Nanobody design against a Piscirickettsia salmonis acetyltransferase

The target is a GNAT family acetyltransferase from Piscirickettsia salmonis.

Target sequence: MAYRIEKLKRSHDRKRFDCGVDRVNQYLQKVARQQNDDSESGTIVYCLVDDSQPKTILGFFSLHSTRESLNPVLKKASTKAVGCLLVGWLGVDKDAQSMGIGKVLIHDIFIKFIDYDQMFAAIILDAITDDDRLIKFYKRMGFRTLTDNRYFVTLKTVWATLSEND

Starting nanobody, numbered sequentially rather than by an antibody scheme: QVQLQESGGGSVQAGGSLTLSCAASGYTDNIIFTGWFRQAPGKENEGVAAIIKKNGSATYADSVKGRFTISRDNAKDTVYLRMNSLKPEDTAIYYCASFVRSGYYVSYRKYWGQGTQVTVSS

Modelled complex:
Amino acid sequence: MAYRIEKLKRSHDRKRFDCGVDRVNQYLQKVARQQNDDSESGTIVYCLVDDSQPKTILGFFSLHSTRESLNPVLKKASTKAVGCLLVGWLGVDKDAQSMGIGKVLIHDIFIKFIDYDQMFAAIILDAITDDDRLIKFYKRMGFRTLTDNRYFVTLKTVWATLSEND
Amino acid sequence: QVQLQESGGGSVQAGGSLTLSCAASGYTDNIIFTGWFRQAPGKENEGVAAIIKKNGSATYADSVKGRFTISRDNAKDTVYLRMNSLKPEDTAIYYCASFVRSGYYVSYRKYWGQGTQVTVSS
Repeated sequence: MAYRIEKLKRSHDRKRFDCGVDRVNQYLQKVARQQNDDSESGTIVYCLVDDSQPKTILGFFSLHSTRESLNPVLKKASTKAVGCLLVGWLGVDKDAQSMGIGKVLIHDIFIKFIDYDQMFAAIILDAITDDDRLIKFYKRMGFRTLTDNRYFVTLKTVWATLSEND
Repeated sequence: QVQLQESGGGSVQAGGSLTLSCAASGYTDNIIFTGWFRQAPGKENEGVAAIIKKNGSATYADSVKGRFTISRDNAKDTVYLRMNSLKPEDTAIYYCASFVRSGYYVSYRKYWGQGTQVTVSS
């Protein structure tokens, strides 16, 4: 099975996507294309598809830039907000959730973060619920708590996480 | 396709130095970063150091920070790991790996060298 991640495009079937969380489904179905197509939004939406069924969205994520203070957890130097890569939305279709697709999405985000060549101090994401499985998954990917539902990872952790996979 | 060849391994007494080389060939323009990894007998593979091709930014495992230096010669497509103040616990097979952008498909492919043995005796 060969997967690819590509920018959201008109041919992608957003209507049938269902990750089990209404807010995430509604973002993809109602908002994502407008934001992705608007060069002023600062948002890019990516979809994971199987090459054999390229209209079917198995998973997706959105990337934004934001500014955030990392001082509470890094205990240093500047209290100044720094540029961060925000994963605004992330979802895996219910029919694909046992297939390891969440890890594929996170690893792709990690590679894109490296590609931005130090434009960002960290990757940030928000856990939509206090679901213990979701939180454990993010922690396995190297994310640490920044605030209650907000998690982060830095370049050092991204390197370490990618290095542990064979 | 990218091919990686390590060299520079060998035996040295504790406190000594070695420099490993990882020469890349093939379609090297798409390399994102290259890392050194090591595996000691009976242990899991461990990341040692990595360097971003585009800007030379480096990161290190805590166990080697201050003793090892990773560097890159872009003209030769070669990454070096200079290892100083070697300890017996640094004994392992050392592998380089390059993470290569896969064009317009999913993000990256990982290519590994064959490994080079480093042995540090007390």

Every structure here is a prediction, and every verdict on binding is computed from those structures, not measured.

1. What does F33→I, in the nanobody's CDR1, do to the starting design? It gives a much-needed defined pose only in the model, where the mutant is a better predicted binder. The starting design cannot be placed reliably on the target, whereas I33 nestles against the target's helical residues I114 and W159. A branched aliphatic side chain may fit this hydrophobic patch more easily than a ring. The mutant becomes the working design.

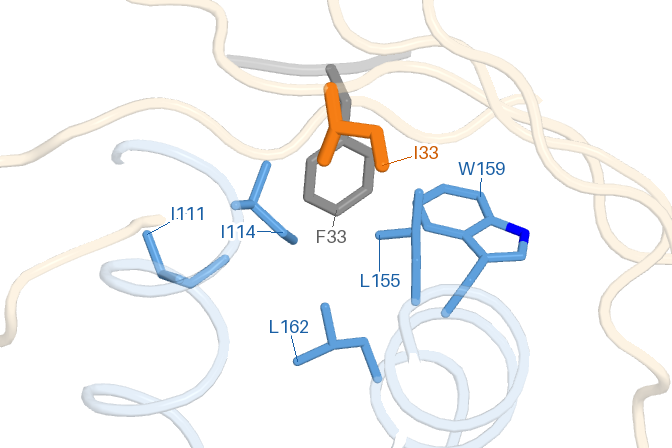
F33→I beside target I114 and W159, with the old side chain gray, the new one orange and target residues blue. Each close-up shows one of several predicted models, with close polar atoms joined by dashes; the description keeps to bonds found in a majority of the models.

2. How does the working design respond to R101→E/Y108→F in CDR3? It is predicted to bind far more weakly, and the mutant is dropped. R101 forms a salt bridge with target D115 and Y108 lies against target I111, but the mutant has no dependable pose. Glutamate could repel D115, although the lost tyrosine hydroxyl may also matter.

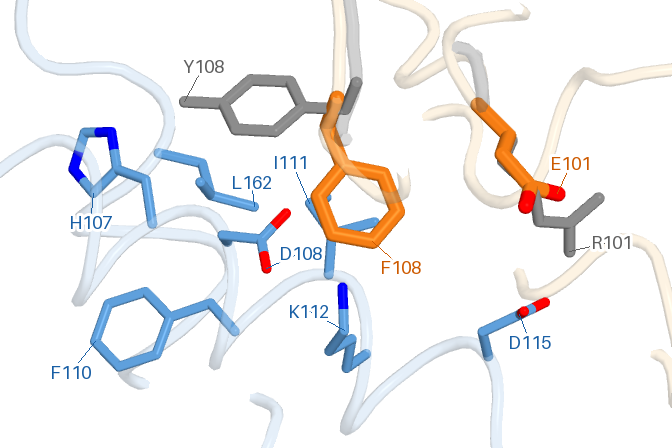
R101→E/Y108→F overlaid on the earlier pose, near target H107, I111 and D115.

3. What follows from R101→Q/K110→R, also in CDR3? The predicted effect is strongly negative, so the working design stands. Besides the bridge from R101 to target D115, the change affects K110, which pairs with target D166 and hydrogen bonds to the backbone of target E164. Glutamine removes one charge, while arginine keeps the other in a bulkier form. The model cannot place the mutant with confidence, and either replacement could be responsible.

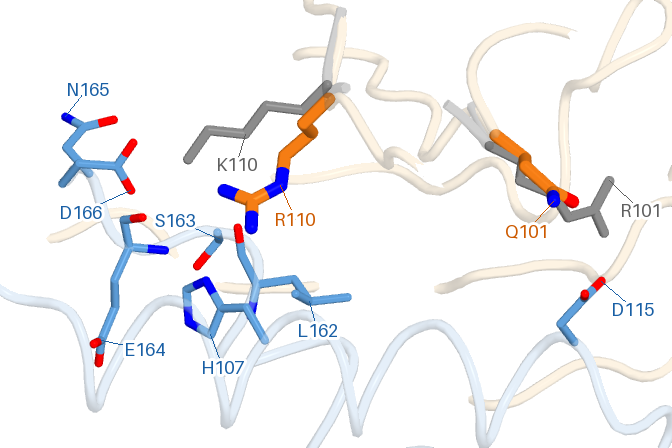
R101→Q/K110→R superimposed on the earlier pose, with target D115, E164 and D166.

4. How does the CDR3 pair Y105→I/K110→Y fare? This mutant is a much poorer predicted binder and is set aside. Y105 only grazes target Y3, R4, I5 and D51, while K110 engages the target's acidic C-terminal tail. Tyrosine cannot reproduce that salt bridge, which may explain why no clear pose emerges, though Y105→I is not tested separately.

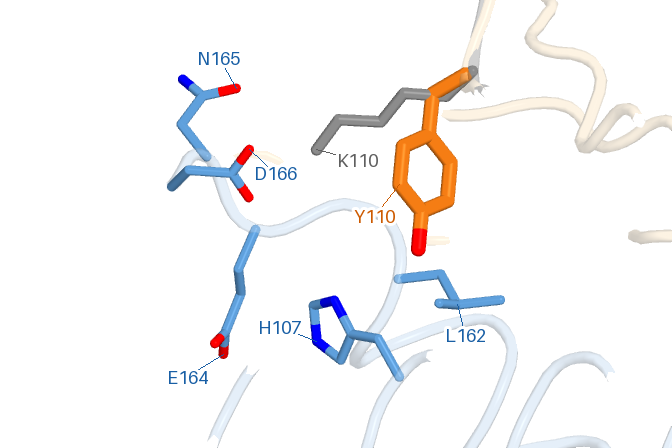
K110→Y shown on the earlier pose, near target E164 and D166.

5. What happens with I32→D in CDR1 and K54→D in CDR2? Together they are predicted to be severely damaging, and neither is kept. I32 rests against target I114, and K54 makes a salt bridge with target D117. One aspartate would put charge against a hydrophobic residue and the other would face a like charge. Either could account for the loss of a reliable pose.

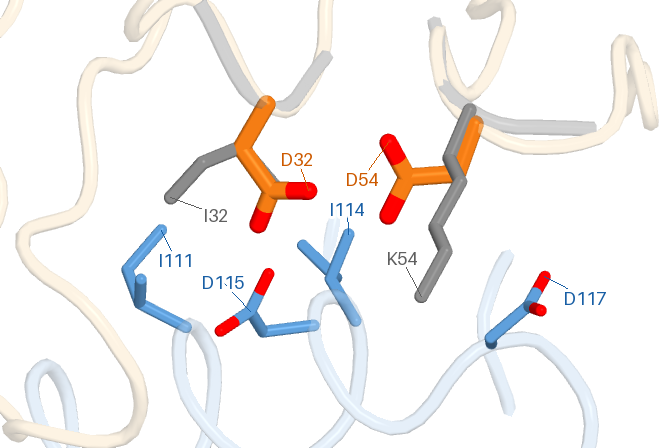
I32→D/K54→D mapped onto the earlier pose, beside target I114, D115 and D117.

6. What is the effect of F99→Y in CDR3? It is predicted to weaken binding greatly, so phenylalanine stays. F99 sits among target I111, W159 and L162, and with tyrosine the pose becomes uncertain. The only addition is a hydroxyl, which suggests that this hydrophobic site has little room or no partner for a polar group.

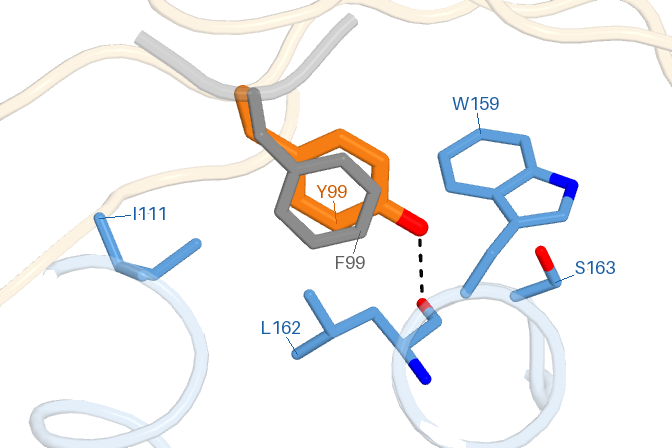
F99→Y among target I111, W159 and L162.

7. Where does F99→S/S107→E in CDR3 leave the design? Predicted binding is far weaker, and the working design is unchanged. Serine gives up the hydrophobic bulk that F99 presents to target I111, W159 and L162. Glutamate brings negative charge to where S107 hydrogen bonds with target D108. Both are plausible reasons why the mutant has no convincing placement.

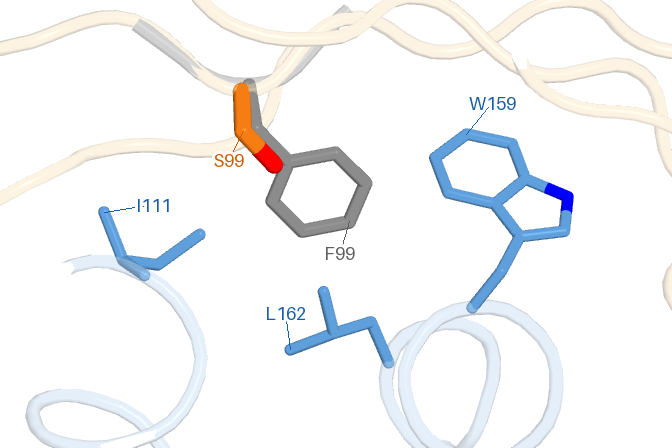
F99→S laid over the earlier pose, with target I111, W159 and L162.

8. What comes of A50→Y in CDR2 combined with S107→H in CDR3? The result is a far poorer predicted binder, which is discarded. A50 lies against target W159, and S107 bonds to target D108. Each small side chain becomes a ring, so crowding at either site could explain why the model settles on no trustworthy pose.

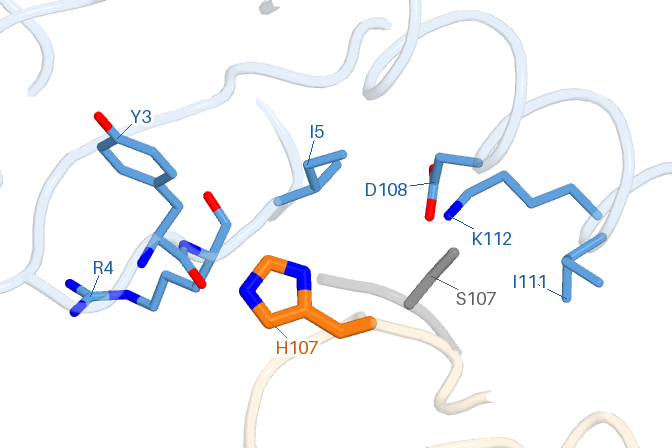
S107→H placed on the earlier pose, near target D108, I111 and K112.

9. How do S57→T in CDR2 and S107→T in CDR3 affect the design? The mutant is predicted to bind more tightly and becomes the working design. T107 keeps the hydrogen bond to target D108 and adds close contact with it, presumably through the extra methyl group. Position 57 gives up its hydrogen bond and packing with target Q118 and only brushes target M119 and L155. Nearby, the nanobody's K54 gains packing, a salt bridge and a bond to the backbone at target D115, while its N55 loses a hydrogen bond to target D117. The gain cannot be assigned to either threonine alone.

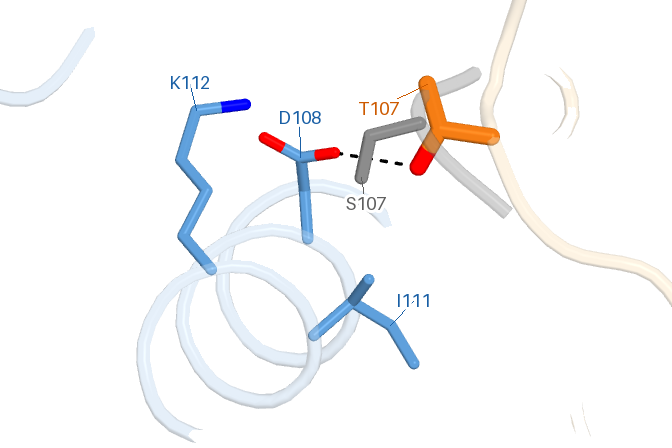
S107→T beside target D108, I111 and K112.

10. What does I52→M in CDR2 do together with G103→S in CDR3? The pair is predicted to be highly damaging and is not adopted. I52 sits against target I114 and L155, while G103 has no consistent contact with the target. The mutant's pose is unresolved, and the contacts do not show why. Methionine remains hydrophobic, but losing glycine might restrict the shape of the loop.

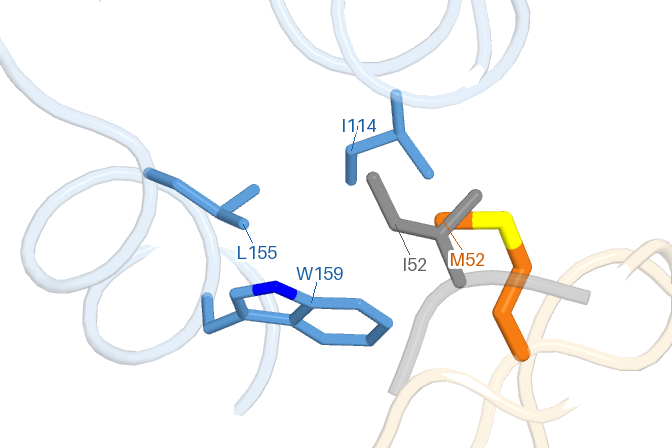
I52→M near target I114, L155 and W159.

11. And what of I52→M/K54→N, both in CDR2? Again the predicted effect is sharply negative, and the working design holds. K54 forms salt bridges with target D115 and D117, which neutral asparagine cannot make. That loss may be why no secure pose is found, but the change at 52, against target I114 and L155, could contribute.

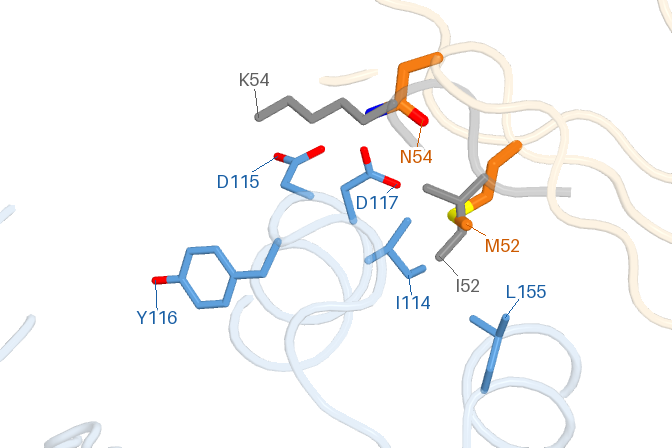
I52→M/K54→N with target I114, D115, D117 and L155.

12. How does the design take N55→S in CDR2 with F99→I in CDR3? These replacements are predicted to strengthen binding, and both enter the working design. N55 only skims target M119, whereas S55 hydrogen bonds to target D117 and lies against Q118. I99 retains the contact with target L162 but leaves W159, which the nanobody's A97 now meets. The nanobody's I32 and K54 lose packing with target D115, and K54 loses its salt bridge there. Position 99 appears to accept a smaller hydrophobic residue, though the benefit may come from either change.

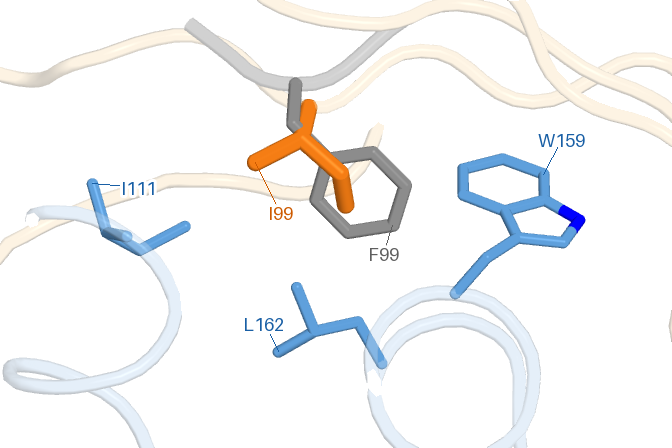
F99→I beside target I111, W159 and L162.

13. What results from I52→M in CDR2 with R101→P in CDR3? The pair is predicted to be tolerated, with about the same binding, and the working design is retained. M52 keeps contact with target D117 and L155 but loses I114. P101 trades the salt bridge with target D115 for contact with target I111. Elsewhere, gains such as nanobody F37 meeting target L162 accompany losses such as the hydrogen bond from nanobody Y108 to target H107. The R101 bridge is thus dispensable in this setting. The result also casts suspicion on G103→S and K54→N in mutants 10 and 11, although the surrounding sequence has since changed.

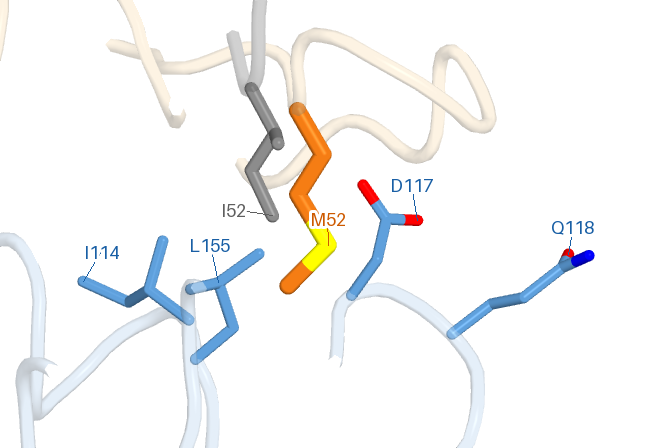
I52→M with target I114, D117, Q118 and L155.

14. What does K110→L in CDR3 do by itself? The mutant is predicted to bind more weakly, so lysine stays. K110 hydrogen bonds to the backbone of target L162 and E164 and forms a salt bridge with D166, while leucine merely leans on target S163. The nanobody's I99 gains contact with target W159, but its S55 and T107 lose packing with target Q118 and D108. Hydrophobic contact seems a poor substitute for lysine's charged tip here.

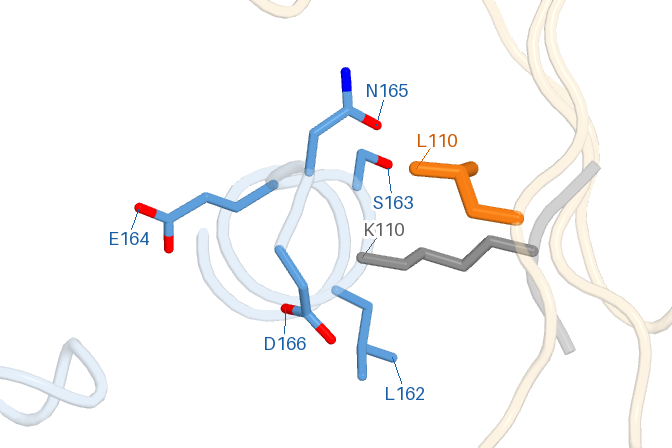
K110→L near target L162, S163, E164 and D166.

15. What is the consequence of I33→A in CDR1? It makes a much poorer predicted binder and is not carried forward. Isoleucine fits closely against target I114 and W159, which alanine scarcely reaches. Taken with the first mutant, this suggests that the site favors an intermediate size, with alanine too small and phenylalanine too large or wrongly shaped.

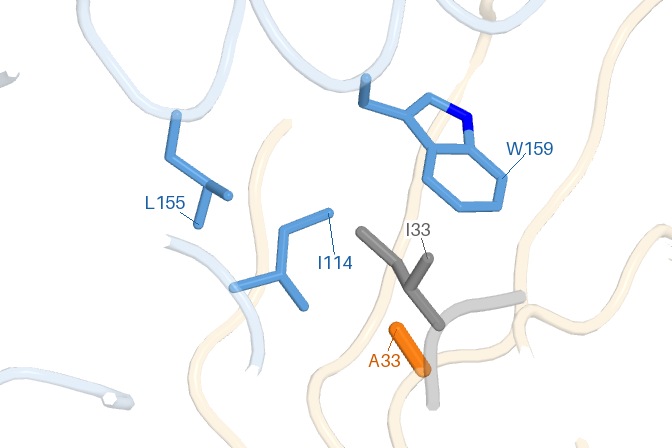
I33→A beside target I114, L155 and W159.

16. How does T57→P in CDR2 turn out? It is predicted to weaken binding, and threonine remains. In the current working design, T57 hydrogen bonds to target D117. Proline instead rests against target Q118, and the nanobody's T107 loses packing with target D108. Proline has neither a hydroxyl nor a backbone NH to donate, and it may also constrain the loop.

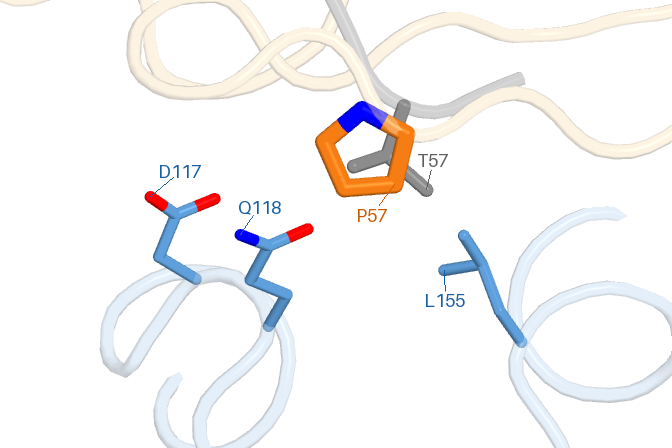
T57→P near target D117, Q118 and L155.

The best design overall is mutant 12, which carries F33→I/N55→S/S57→T/F99→I/S107→T. It is a far better predicted binder than the starting nanobody, and its interface is modelled with confidence.

Final sequence: QVQLQESGGGSVQAGGSLTLSCAASGYTDNIIITGWFRQAPGKENEGVAAIIKKSGTATYADSVKGRFTISRDNAKDTVYLRMNSLKPEDTAIYYCASIVRSGYYVTYRKYWGQGTQVTVSS

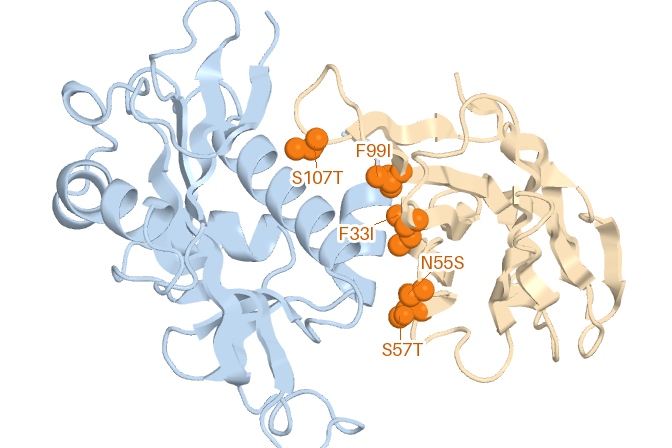
The whole final complex, with the target pale blue, the nanobody pale orange and the side chains that differ from the start as orange spheres.

The predictions favor a binder that covers the target's hydrophobic helical surface of I111, I114, L155, W159 and L162 with well-fitted nonpolar side chains. The nanobody does this with isoleucine at 32, 33, 52 and 99, alanine at 50 and 97, and Y108, which also bonds to target H107. The clearest single-replacement evidence is for isoleucine over phenylalanine or alanine at 33, and against tyrosine at 99. The nanobody's framework contributes too, with backbone hydrogen bonds from W36 and A49 to target W159 and a salt bridge from D62 to target K156.

Around that core, the predictions favor partners for the target's acidic residues. These are small hydroxyl side chains at nanobody positions 55 and 57 for target D117, threonine at 107 against target D108, and lysine at 110 for the tail ending in target D166. Nanobody R101 pairs with target D115, though proline is tolerated there alongside M52. The predictions disfavor leucine at 110 and proline at 57. On the weaker evidence of paired replacements, they also argue against acidic residues at 32, 54, 101 and 107, rings at 50 and 107, and loss of K54 or G103.